Minibinder against a HutD family protein: substitution notes

The target was a HutD family protein from Pseudomonadota.

Target sequence: MARLIPHASLLPAAWKNGAGSTTEIAVFPDGAGFDDFDWRISLATIAQSGPFSVFPGIDRSLMLVDGDSVALTLDGERRVALSAAQPLLWFPGEAAVTADVTSATTDFNVMTRRSRCRHQLERVILPARLARRSGTTLLFLADGGRAELRGGAGHFTLGRYDALLLDAADAPEWTIDAAAGTLFVADLMT

Starting minibinder: MARELSERERERLREIVERAARKAGIPVEEVDFEEQYKYGGQPWRDNGTLMAPVWLKDGEFVNVPA

Predicted structure:
């Protein structure tokens, strides 16, 4: 059954180094920690330059939600800038990553345990129709103040940064009605 | 370390990336295939368009339609 995840119900957790915070949007299994999740989706604020934690056995995607840009240095060698035009980087959790920001960014983070799960991402400009690509799909309103989501008998209203988690019993196709905005879609496959 | 791709997986990724590079007007010799195999990434969709991440020898990284 579809589960609405209001952003206002979520608690940010500050990083130990003080350079940012992370708000967990959803995790599977429910209540799983960093050592035993199959997948984890979070919203991170990178407020100061600094290193990411290393996550062996995890595939990660980072997608810029808000802010001008973030520069990521991979393994001390390769530098990538994320921006609205190029918002997404996939990288293995084993990589040593350092982020550089001149102002804070908000970033959508998807982690999947490589032995159990994979993910595919889509950015959708609203209004739109959406066809899901898996039996587990997380929908995230990344930009815009309000969107009306309809699929089968389901009808949900999302405000900014709200998420809707869909399972295999939910409709495969959804209509997203909004004046404007951006939806991020994470399809999770086992 | 990133997971190691099989020879078959490398060949498939190379085909996708070469096609995307040619479509975008990027000479294939400018693609850094060692970085491509290391950080590879999966194609993703941008408003319905399949996008391929392409790693370039000059240090740039771009997402281009596949």
């Amino acid at each position: 059954m579809a589960r609405l995840i209001p952003h206002a119900s979520l608690l940010p957790a500050a990083w130990k180094n003080g350079a940012g915070s992370t708000t967990e949007i959803a995790v599977f299994p429910d209540g799983a920690g960093f050592d035993d999740f199959d997948w984890r989706i979070s919203l991170a604020t990178i407020a100061q330059s600094g290193p990411f934690s290393v996550f062996p056995g995890i595939d990660r995607s980072l997608m810029l939600v808000d802010g001008d840009s973030v520069a990521l240095t991979l393994d001390g060698e390769r530098r990538v800038a994320l921006s609205a035009a190029q918002p997404l980087l996939w990288f293995p959790g084993e990589a040593a990553v350092t982020a550089d920001v001149t102002s804070a960014t908000t970033d959508f983070n998807v982690m999947t345990r490589r032995s159990r799960c994979r993910h595919q991402l889509e950015r959708v400009i609203l209004p739109a129709r959406l066809a899901r690509r898996s039996g587990t799909t997380l929908l995230f309103l990344a930009d815009g103040g309000r969107a009306e989501l309809r699929g089968g008998a389901g009808h949900f209203t999302l405000g900014r940064y709200d998420a809707l988690l869909l399972d295999a019993a939910d409709a495969p196709e959804w209509t997203i009605d909004a004046a404007a905005g951006t939806l991020f879609v994470a399809d999770l496959m086992t | 370390m990133a997971r190691e791709l099989s020879e078959r997986e490398r060949e498939r990724l190379r085909e996708i990336v070469e096609r995307a590079a040619r479509k975008a007007g990027i000479p294939v010799e400018e693609v850094d295939f060692e970085e491509q195999y290391k950080y590879g990434g999966q194609p993703w969709r941008d408003n319905g368009t399949l996008m391929a991440p392409v790693w370039l020898k000059d240090g740039e990284f771009v997402n281009v339609p596949a």

None of this was tested in the lab: the structures were computed, and each effect was called from how a structure prediction model scored the interface.

The first candidate carried Q42N/N63Q. Binder residue Q42, in a loop, made only slight contact with the target's W90, R118, H119 and Q120. N63, on the binder's third strand, held the target's Q86 through a backbone hydrogen bond. Predicted binding was essentially unchanged, and the starting design stayed the incumbent. N42 kept only a slight contact with H119. Q63 kept the backbone bond, packed against Q86 and added a side-chain hydrogen bond to the backbone of L88, while the binder's K38 formed a salt bridge with the target's D75. Glutamine's longer side chain probably explains its extra reach, but the new contacts brought no predicted gain in this pairing.

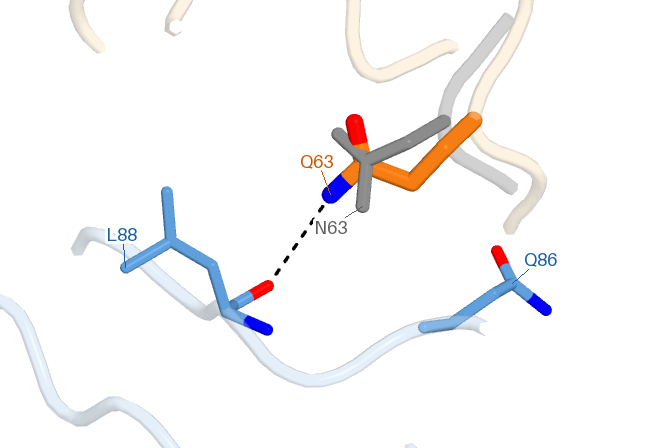
Close-up of N63Q, with the old side chain in gray, the new one in orange and the target's Q86 and L88 in blue. Here and below, any dashes link polar atoms that lie close in one sampled model; a bond that most other predictions lack is treated as absent in the text.

The next candidate combined W44Y/R45P/E60Y. W44 and R45 were neighbors on the binder's first strand. W44 packed against the target's M63, P87 and L88. R45 paired backbone to backbone with L121 and R123 and lay over E122 and R133, the latter a like charge. E60, on the third strand, only grazed R78. Predicted binding was greatly reduced, and the incumbent stayed. Y44 kept L88 but not M63 or P87, P45 kept its backbone bond to R123 but not the one to L121, and Y60 made slight contact with R79. Proline has no backbone N-H, which may account for the weaker strand pairing. The three substitutions came together, so the damage cannot be pinned on any one of them.

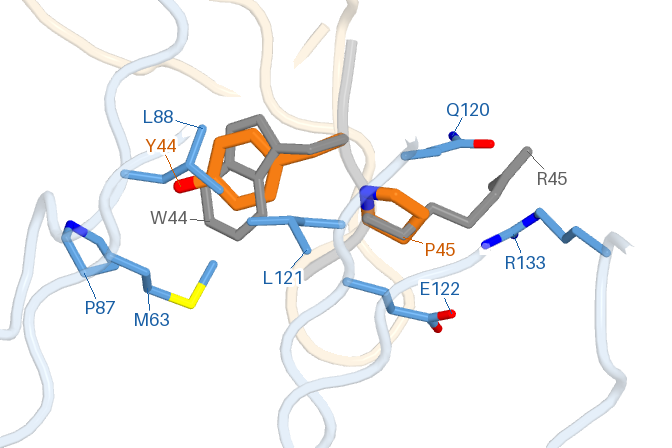
Close-up of R45P and W44Y, with the target's M63, P87, L88, Q120, L121, E122 and R133 drawn.

L56K was then tried alone. L56 sat on the binder's second strand and met the target through a backbone hydrogen bond to R78; its side chain had no listed contact. The model saw no real difference in predicted binding, so the incumbent was kept. K56 made the same backbone bond. The likely reason is that a side chain not touching the target can change from greasy to charged at little cost.

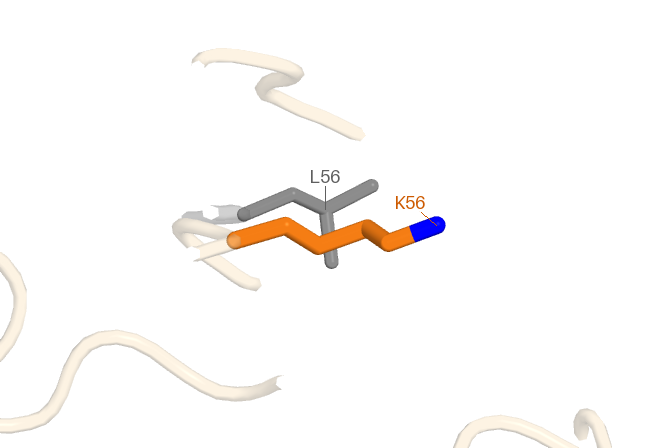
Close-up of L56K, where no target residue is close enough to be drawn.

R3Y/N63Q returned to the third-strand glutamine and paired it with a change in the binder's N-terminal loop. R3 had packed against the target's R114, placing two positive charges close together. This time predicted binding was improved, and the candidate became the incumbent. Y3 packed against W90, P92 and R114. Q63 again bonded to Q86 through its backbone and to the backbone of L88 through its side chain, and the binder's F61 now reached Q86. An aromatic ring suits a patch containing tryptophan and proline, and it removes the like charge facing R114. N63Q had brought no gain beside Q42N, which points toward position 3, though R3Y was not tested alone.

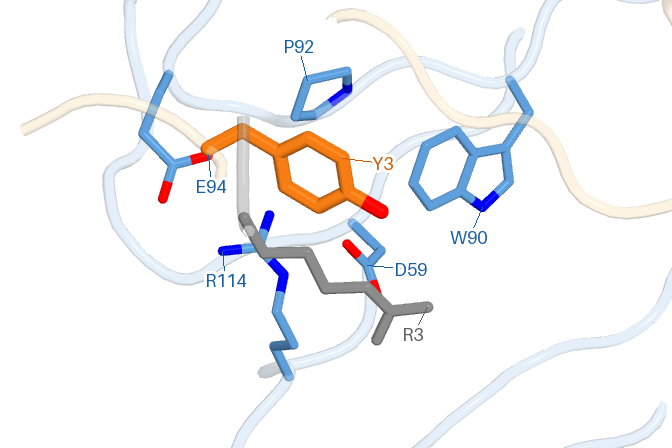
Close-up of R3Y, with the target's D59, W90, P92, E94 and R114 drawn.

G40F/L56Q was built on that new incumbent. G40, in a binder loop, made slight contact with the target's W90, and L56 still offered only its backbone bond to R78. Predicted binding was unchanged, and the substitutions were not carried forward. F40 packed against W90, but Y3 gave up its own packing on W90 and P92. E35 no longer packed against R78, W55 gained contact with L74, and Q56 kept the backbone bond. One plausible reading is an exchange, with the new aromatic ring replacing contacts that Y3 had been making.

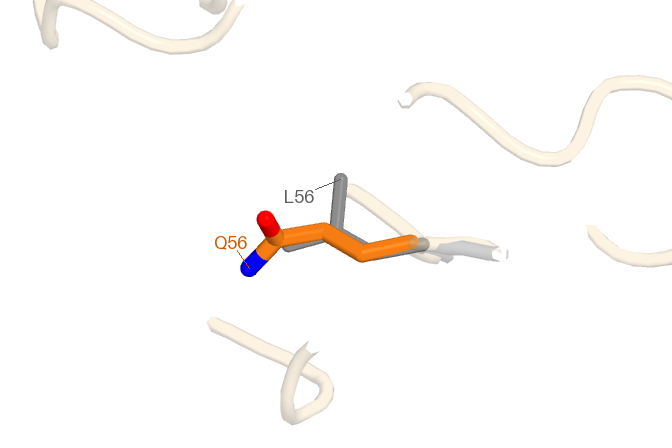
Close-up of L56Q, where no target residue is close enough to be drawn.

W55Y changed one aromatic residue for a smaller one on the binder's second strand. W55 had packed against the target's R78, V80 and L89. Predicted binding was improved, and W55Y joined the incumbent. Y55 touched only R78, so its own packing shrank. Elsewhere, backbone hydrogen bonds appeared from G48 to E122 and from G59 and E60 to R78, while F61 lost its contact with Q86. The smaller ring may have left room for these backbone contacts, which would offset the lost packing.

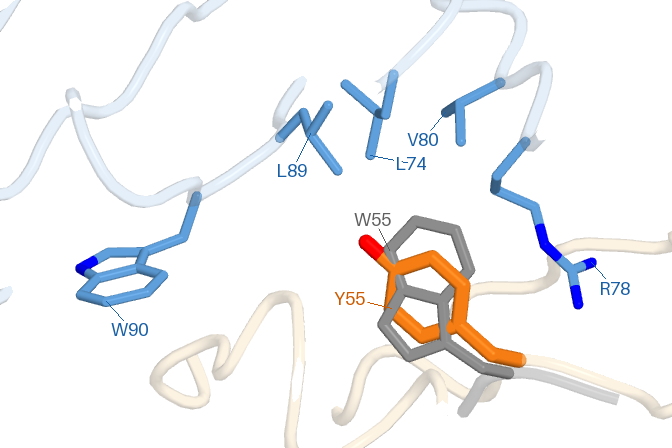
Close-up of W55Y, with the target's L74, R78, V80, L89 and W90 drawn.

E35A removed a charged side chain from the binder's second helix. E35 had formed a salt bridge with the target's R78 and packed against it, but it also sat near E77, another negative charge. Despite the missing salt bridge, predicted binding came out unchanged, and the incumbent kept E35. A35 made only slight contact with R78. K38 gained a salt bridge with D75, and G48 lost its backbone bond to E122. The attraction to R78 was probably offset by the repulsion from E77, leaving little net value in the glutamate.

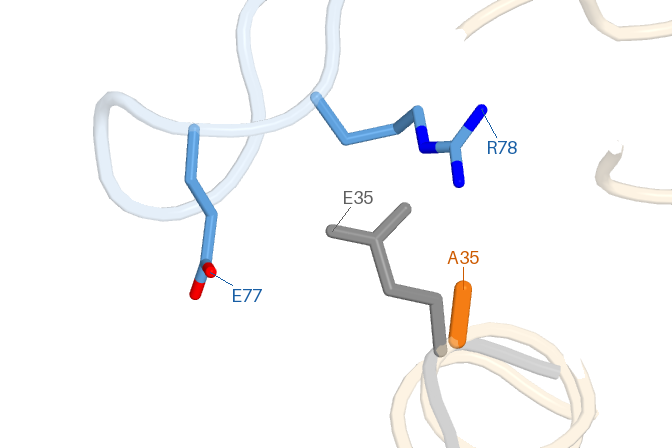
Close-up of E35A, with the target's E77 and R78 drawn.

G59W placed a large aromatic residue on the binder's third strand, where G59 had contributed a backbone hydrogen bond to the target's R78. Predicted binding was reduced, and glycine was retained. W59 kept that backbone bond and also packed against E77 and R78. The contacts therefore do not explain the result, since the only listed changes were additions.

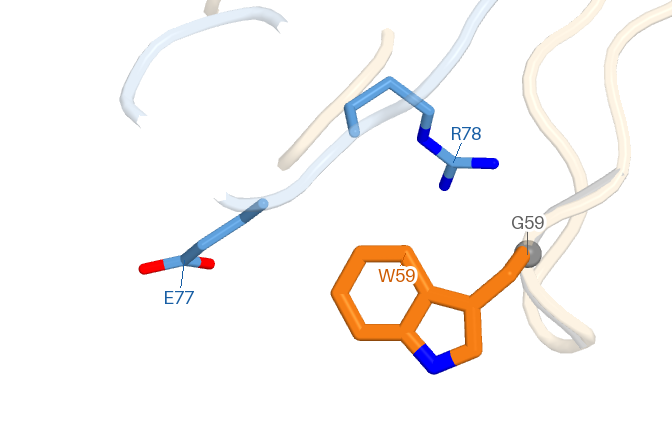
Close-up of G59W, with the target's E77 and R78 drawn.

Y3F/E35A/E60K gathered three changes. Y3 packed against the target's W90, P92, E94 and R114. E35 had its salt bridge with R78 and its unfavorable neighbor E77, and E60 supplied a backbone bond to R78. The result was improved predicted binding and a new incumbent. F3 kept all four of Y3's contacts, so the tyrosine hydroxyl appears unnecessary there. A35 barely met R78, and K60 preserved the backbone bond. K38 gained a salt bridge with D75, and Q42 formed side-chain hydrogen bonds to W90 and to the backbone of H119, while G48 lost its bond to E122. E35A alone had made no difference, but the gain still cannot be divided between Y3F, E60K and their combination.

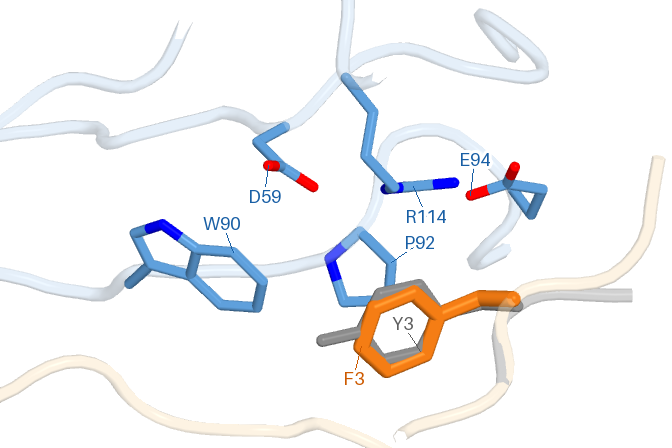
Close-up of Y3F, with the target's D59, W90, P92, E94 and R114 drawn.

F3A/A35E/F61Y came next. F3 packed against the target's W90, P92, E94 and R114, A35 made slight contact with R78, and F61, on the third strand, packed against V80 and L89. Predicted binding was reduced, and the incumbent was kept. A3 reached only R114. E35 regained its salt bridge with R78 beside the like-charged E77, while K38 lost its own bridge to E77. Y61 held the same packing and added a side-chain hydrogen bond to the backbone of L88. Y39 lost its bond to the backbone of L74, and Q42 its bond to W90. The small alanine's loss of aromatic packing is a likely contributor, but this mixture does not isolate it or judge F61Y.

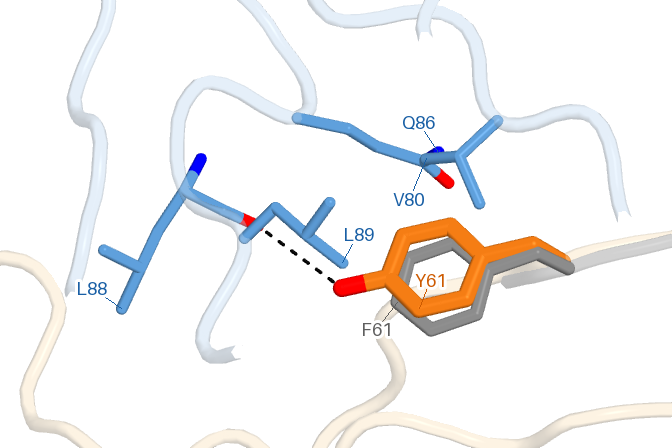
Close-up of F61Y, with the target's V80, Q86, L88 and L89 drawn.

Y39S/G59F/K60L altered the second helix and the third strand. Y39 packed against the target's L74 and D75 and made hydrogen bonds to D75, E77 and the backbone of L74. G59 and K60 each gave a backbone bond to R78. The model predicted greatly reduced binding, so none of the three was kept. S39 had only a hydrogen bond to R78, F59 packed against E77 without the backbone bond, and L60 had no steady contact. F3 also lost P92 and E94, and D32 lost its salt bridge with R78. Serine is too small to replace tyrosine's combined packing and hydrogen bonding, although the other two substitutions may share the blame.

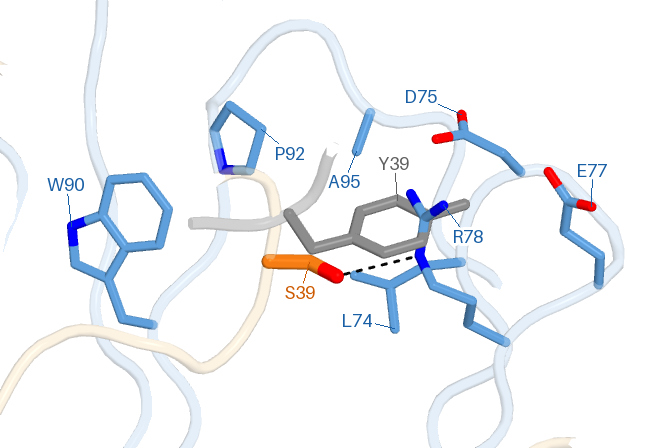
Close-up of Y39S, with the target's L74, D75, E77, R78, W90, P92 and A95 drawn.

R45E reversed a charge on the binder's first strand. R45 paired backbone to backbone with the target's L121 and R123, packed against E122 and R133, and faced a like charge in R133. Predicted binding was reduced, and arginine stayed in the incumbent. E45 kept both backbone bonds and gained a salt bridge with R133, but now stood close to the like-charged E122. W44 lost its contact with M63, while Y39 gained one with R78. Repulsion from E122 may have outweighed the new salt bridge.

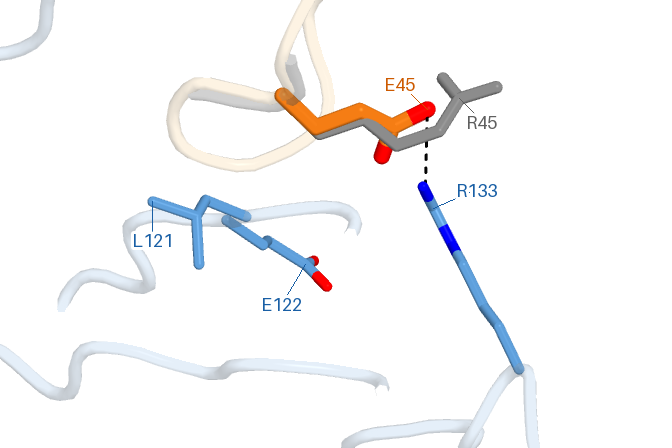
Close-up of R45E, with the target's L121, E122 and R133 drawn.

F3A was next tested by itself, removing the ring that packed against the target's W90, P92, E94 and R114. Predicted binding was reduced again, and F3 remained. A3 made no steady contact. Q42 lost its hydrogen bonds to W90 and to the backbone of H119, and Y39 lost its bond to the backbone of L74 while gaining contact with P92. Alanine is probably too small to fill the space the aromatic ring occupied.

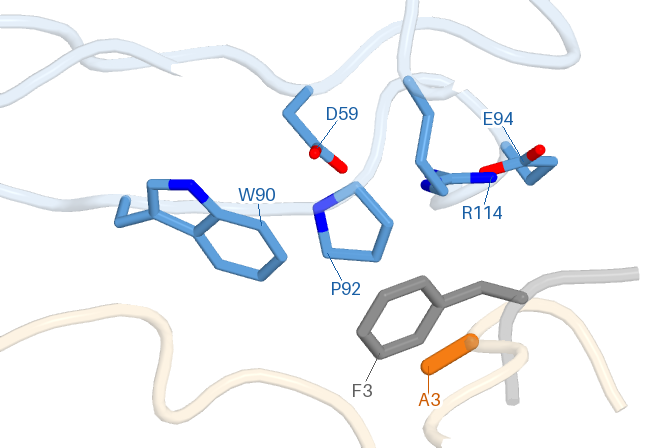
Close-up of F3A, with the target's D59, W90, P92, E94 and R114 drawn.

N47D exchanged a neutral amide for a negative charge in a binder loop. N47 paired backbone to backbone with the target's R123, packed against I125 and made a side-chain hydrogen bond to that residue's backbone. Predicted binding was greatly reduced, and the incumbent stood. The model could not place this variant reliably, so its new contacts are unknown. Asparagine and aspartate are almost the same size, which suggests that the neutral amide mattered more than the shape.

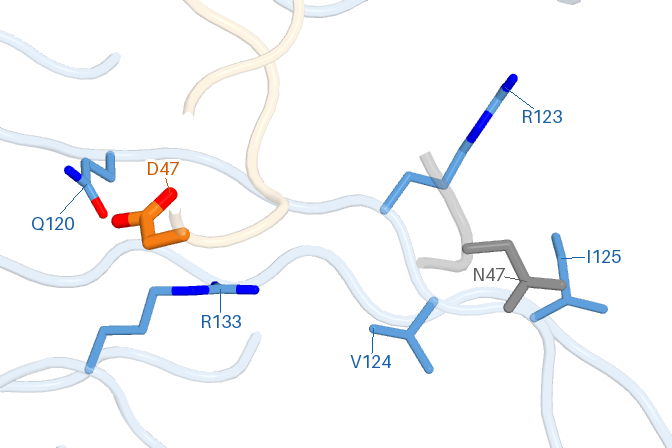
Close-up of N47D, the variant laid onto the earlier design's pose, with the target's Q120, R123, V124, I125 and R133 drawn.

L56F revisited the second-strand position whose backbone bonded to the target's R78. Here predicted binding was reduced, and leucine was retained. F56 kept that bond, but Q42 lost its hydrogen bond to W90 and K60 its backbone bond to R78. The larger aromatic side chain may have disturbed its surroundings, whereas the lysine and glutamine tried there had left predicted binding unchanged.

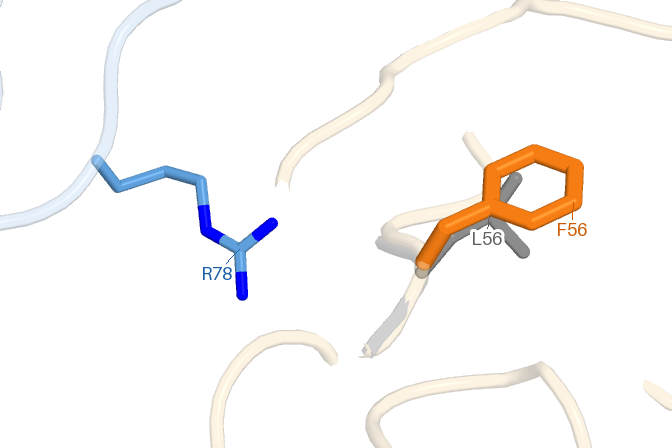
Close-up of L56F, with the target's R78 drawn.

Y55Q/L56W/Q63M changed two second-strand residues and one on the third strand. Y55 packed against the target's R78, and L56 bonded to R78 through its backbone. Q63 bonded to Q86 through its backbone, packed against it and reached the backbone of L88 with its side chain. Predicted binding was greatly reduced, and the incumbent was unaltered. With no dependable placement of the binder, the replacement contacts cannot be described. Q55 lacks an aromatic ring and M63 lacks the amide that had bonded to L88, but the separate effects remain unknown.

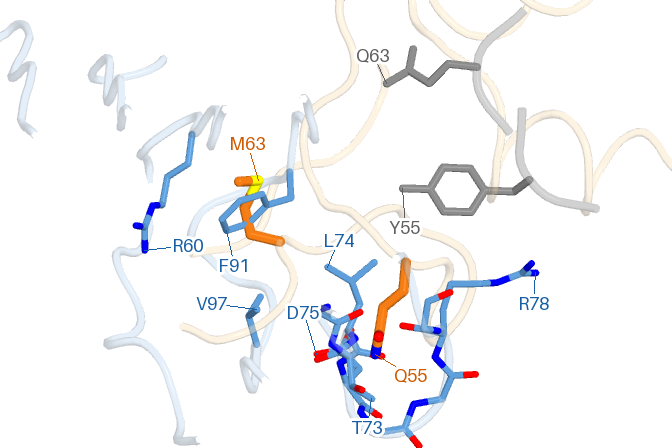
Close-up of Y55Q and Q63M, the variant laid onto the earlier design's pose, with the target's R60, L72, T73, L74, D75, G76, E77, R78, R79, F91 and V97 drawn.

D46L/G48I/Y55L put three greasy residues into the binder's first strand, the following loop and the second strand. D46 formed a salt bridge with the target's R123, G48 made slight contact with E122, and Y55 packed against R78. Predicted binding was greatly reduced, and all three original residues stayed. Again the model gave no trustworthy arrangement to inspect. Leucine cannot replace the charge that D46 offered R123, a plausible part of the loss, but no single substitution can be held responsible.

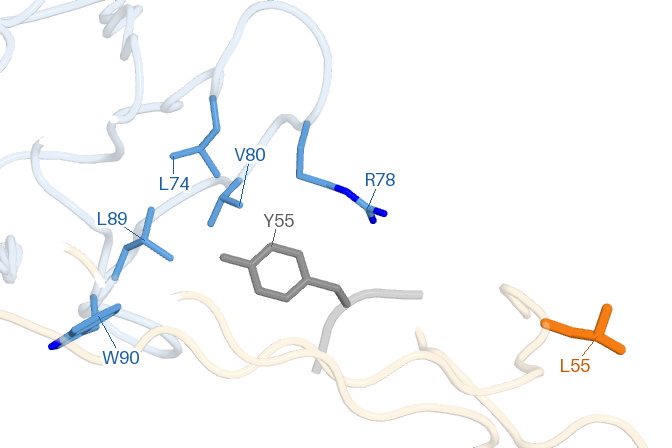
Close-up of Y55L, the variant laid onto the earlier design's pose, with the target's L74, R78, V80, L89 and W90 drawn.

The best design overall was the incumbent formed by Y3F/E35A/E60K. Relative to the start it carried R3F/E35A/W55Y/E60K/N63Q, and its predicted binding was greatly improved.

Best design: MAFELSERERERLREIVERAARKAGIPVEEVDFEAQYKYGGQPWRDNGTLMAPVYLKDGKFVQVPA

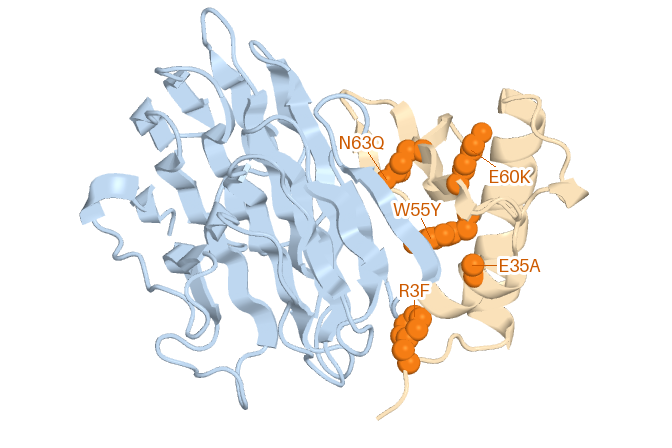
The whole final complex, with the target in pale blue, the binder in pale orange and the side chains that differ from the start as orange spheres.

For this target, the predictions favor an aromatic residue at binder position 3, against W90, P92, E94 and R114. Tyrosine and phenylalanine both appeared in improved designs, and alanine alone reduced predicted binding. At position 55, tyrosine was favored over tryptophan; glutamine and leucine appeared only in failed combinations, so their individual costs are unknown.

The binder's first strand and the loop after it favor R45 beside E122 and neutral N47 beside I125. A negative charge at either position was predicted to hurt. W44 against M63, P87 and L88, and D46 opposite R123, also look worth keeping, but they were changed only in groups. The same caution applies to Y39, whose ring and hydroxyl suit the mix of L74, D75 and E77.

Position 56 tolerated lysine and, alongside G40F, glutamine, but phenylalanine was unfavorable. Glycine was preferred to tryptophan at 59, even though tryptophan added contacts. Position 35 did not need its glutamate, Q63 is a reasonable choice without proof of its separate value, and K60 is supported only as part of a successful group. Overall, the predictions favor aromatic packing near W90, charges matched to their nearest neighbors and intact backbone bonding along R78, L121 and R123. They warn against bulky additions at 56 and 59, and against judging a substitution by its number of contacts alone.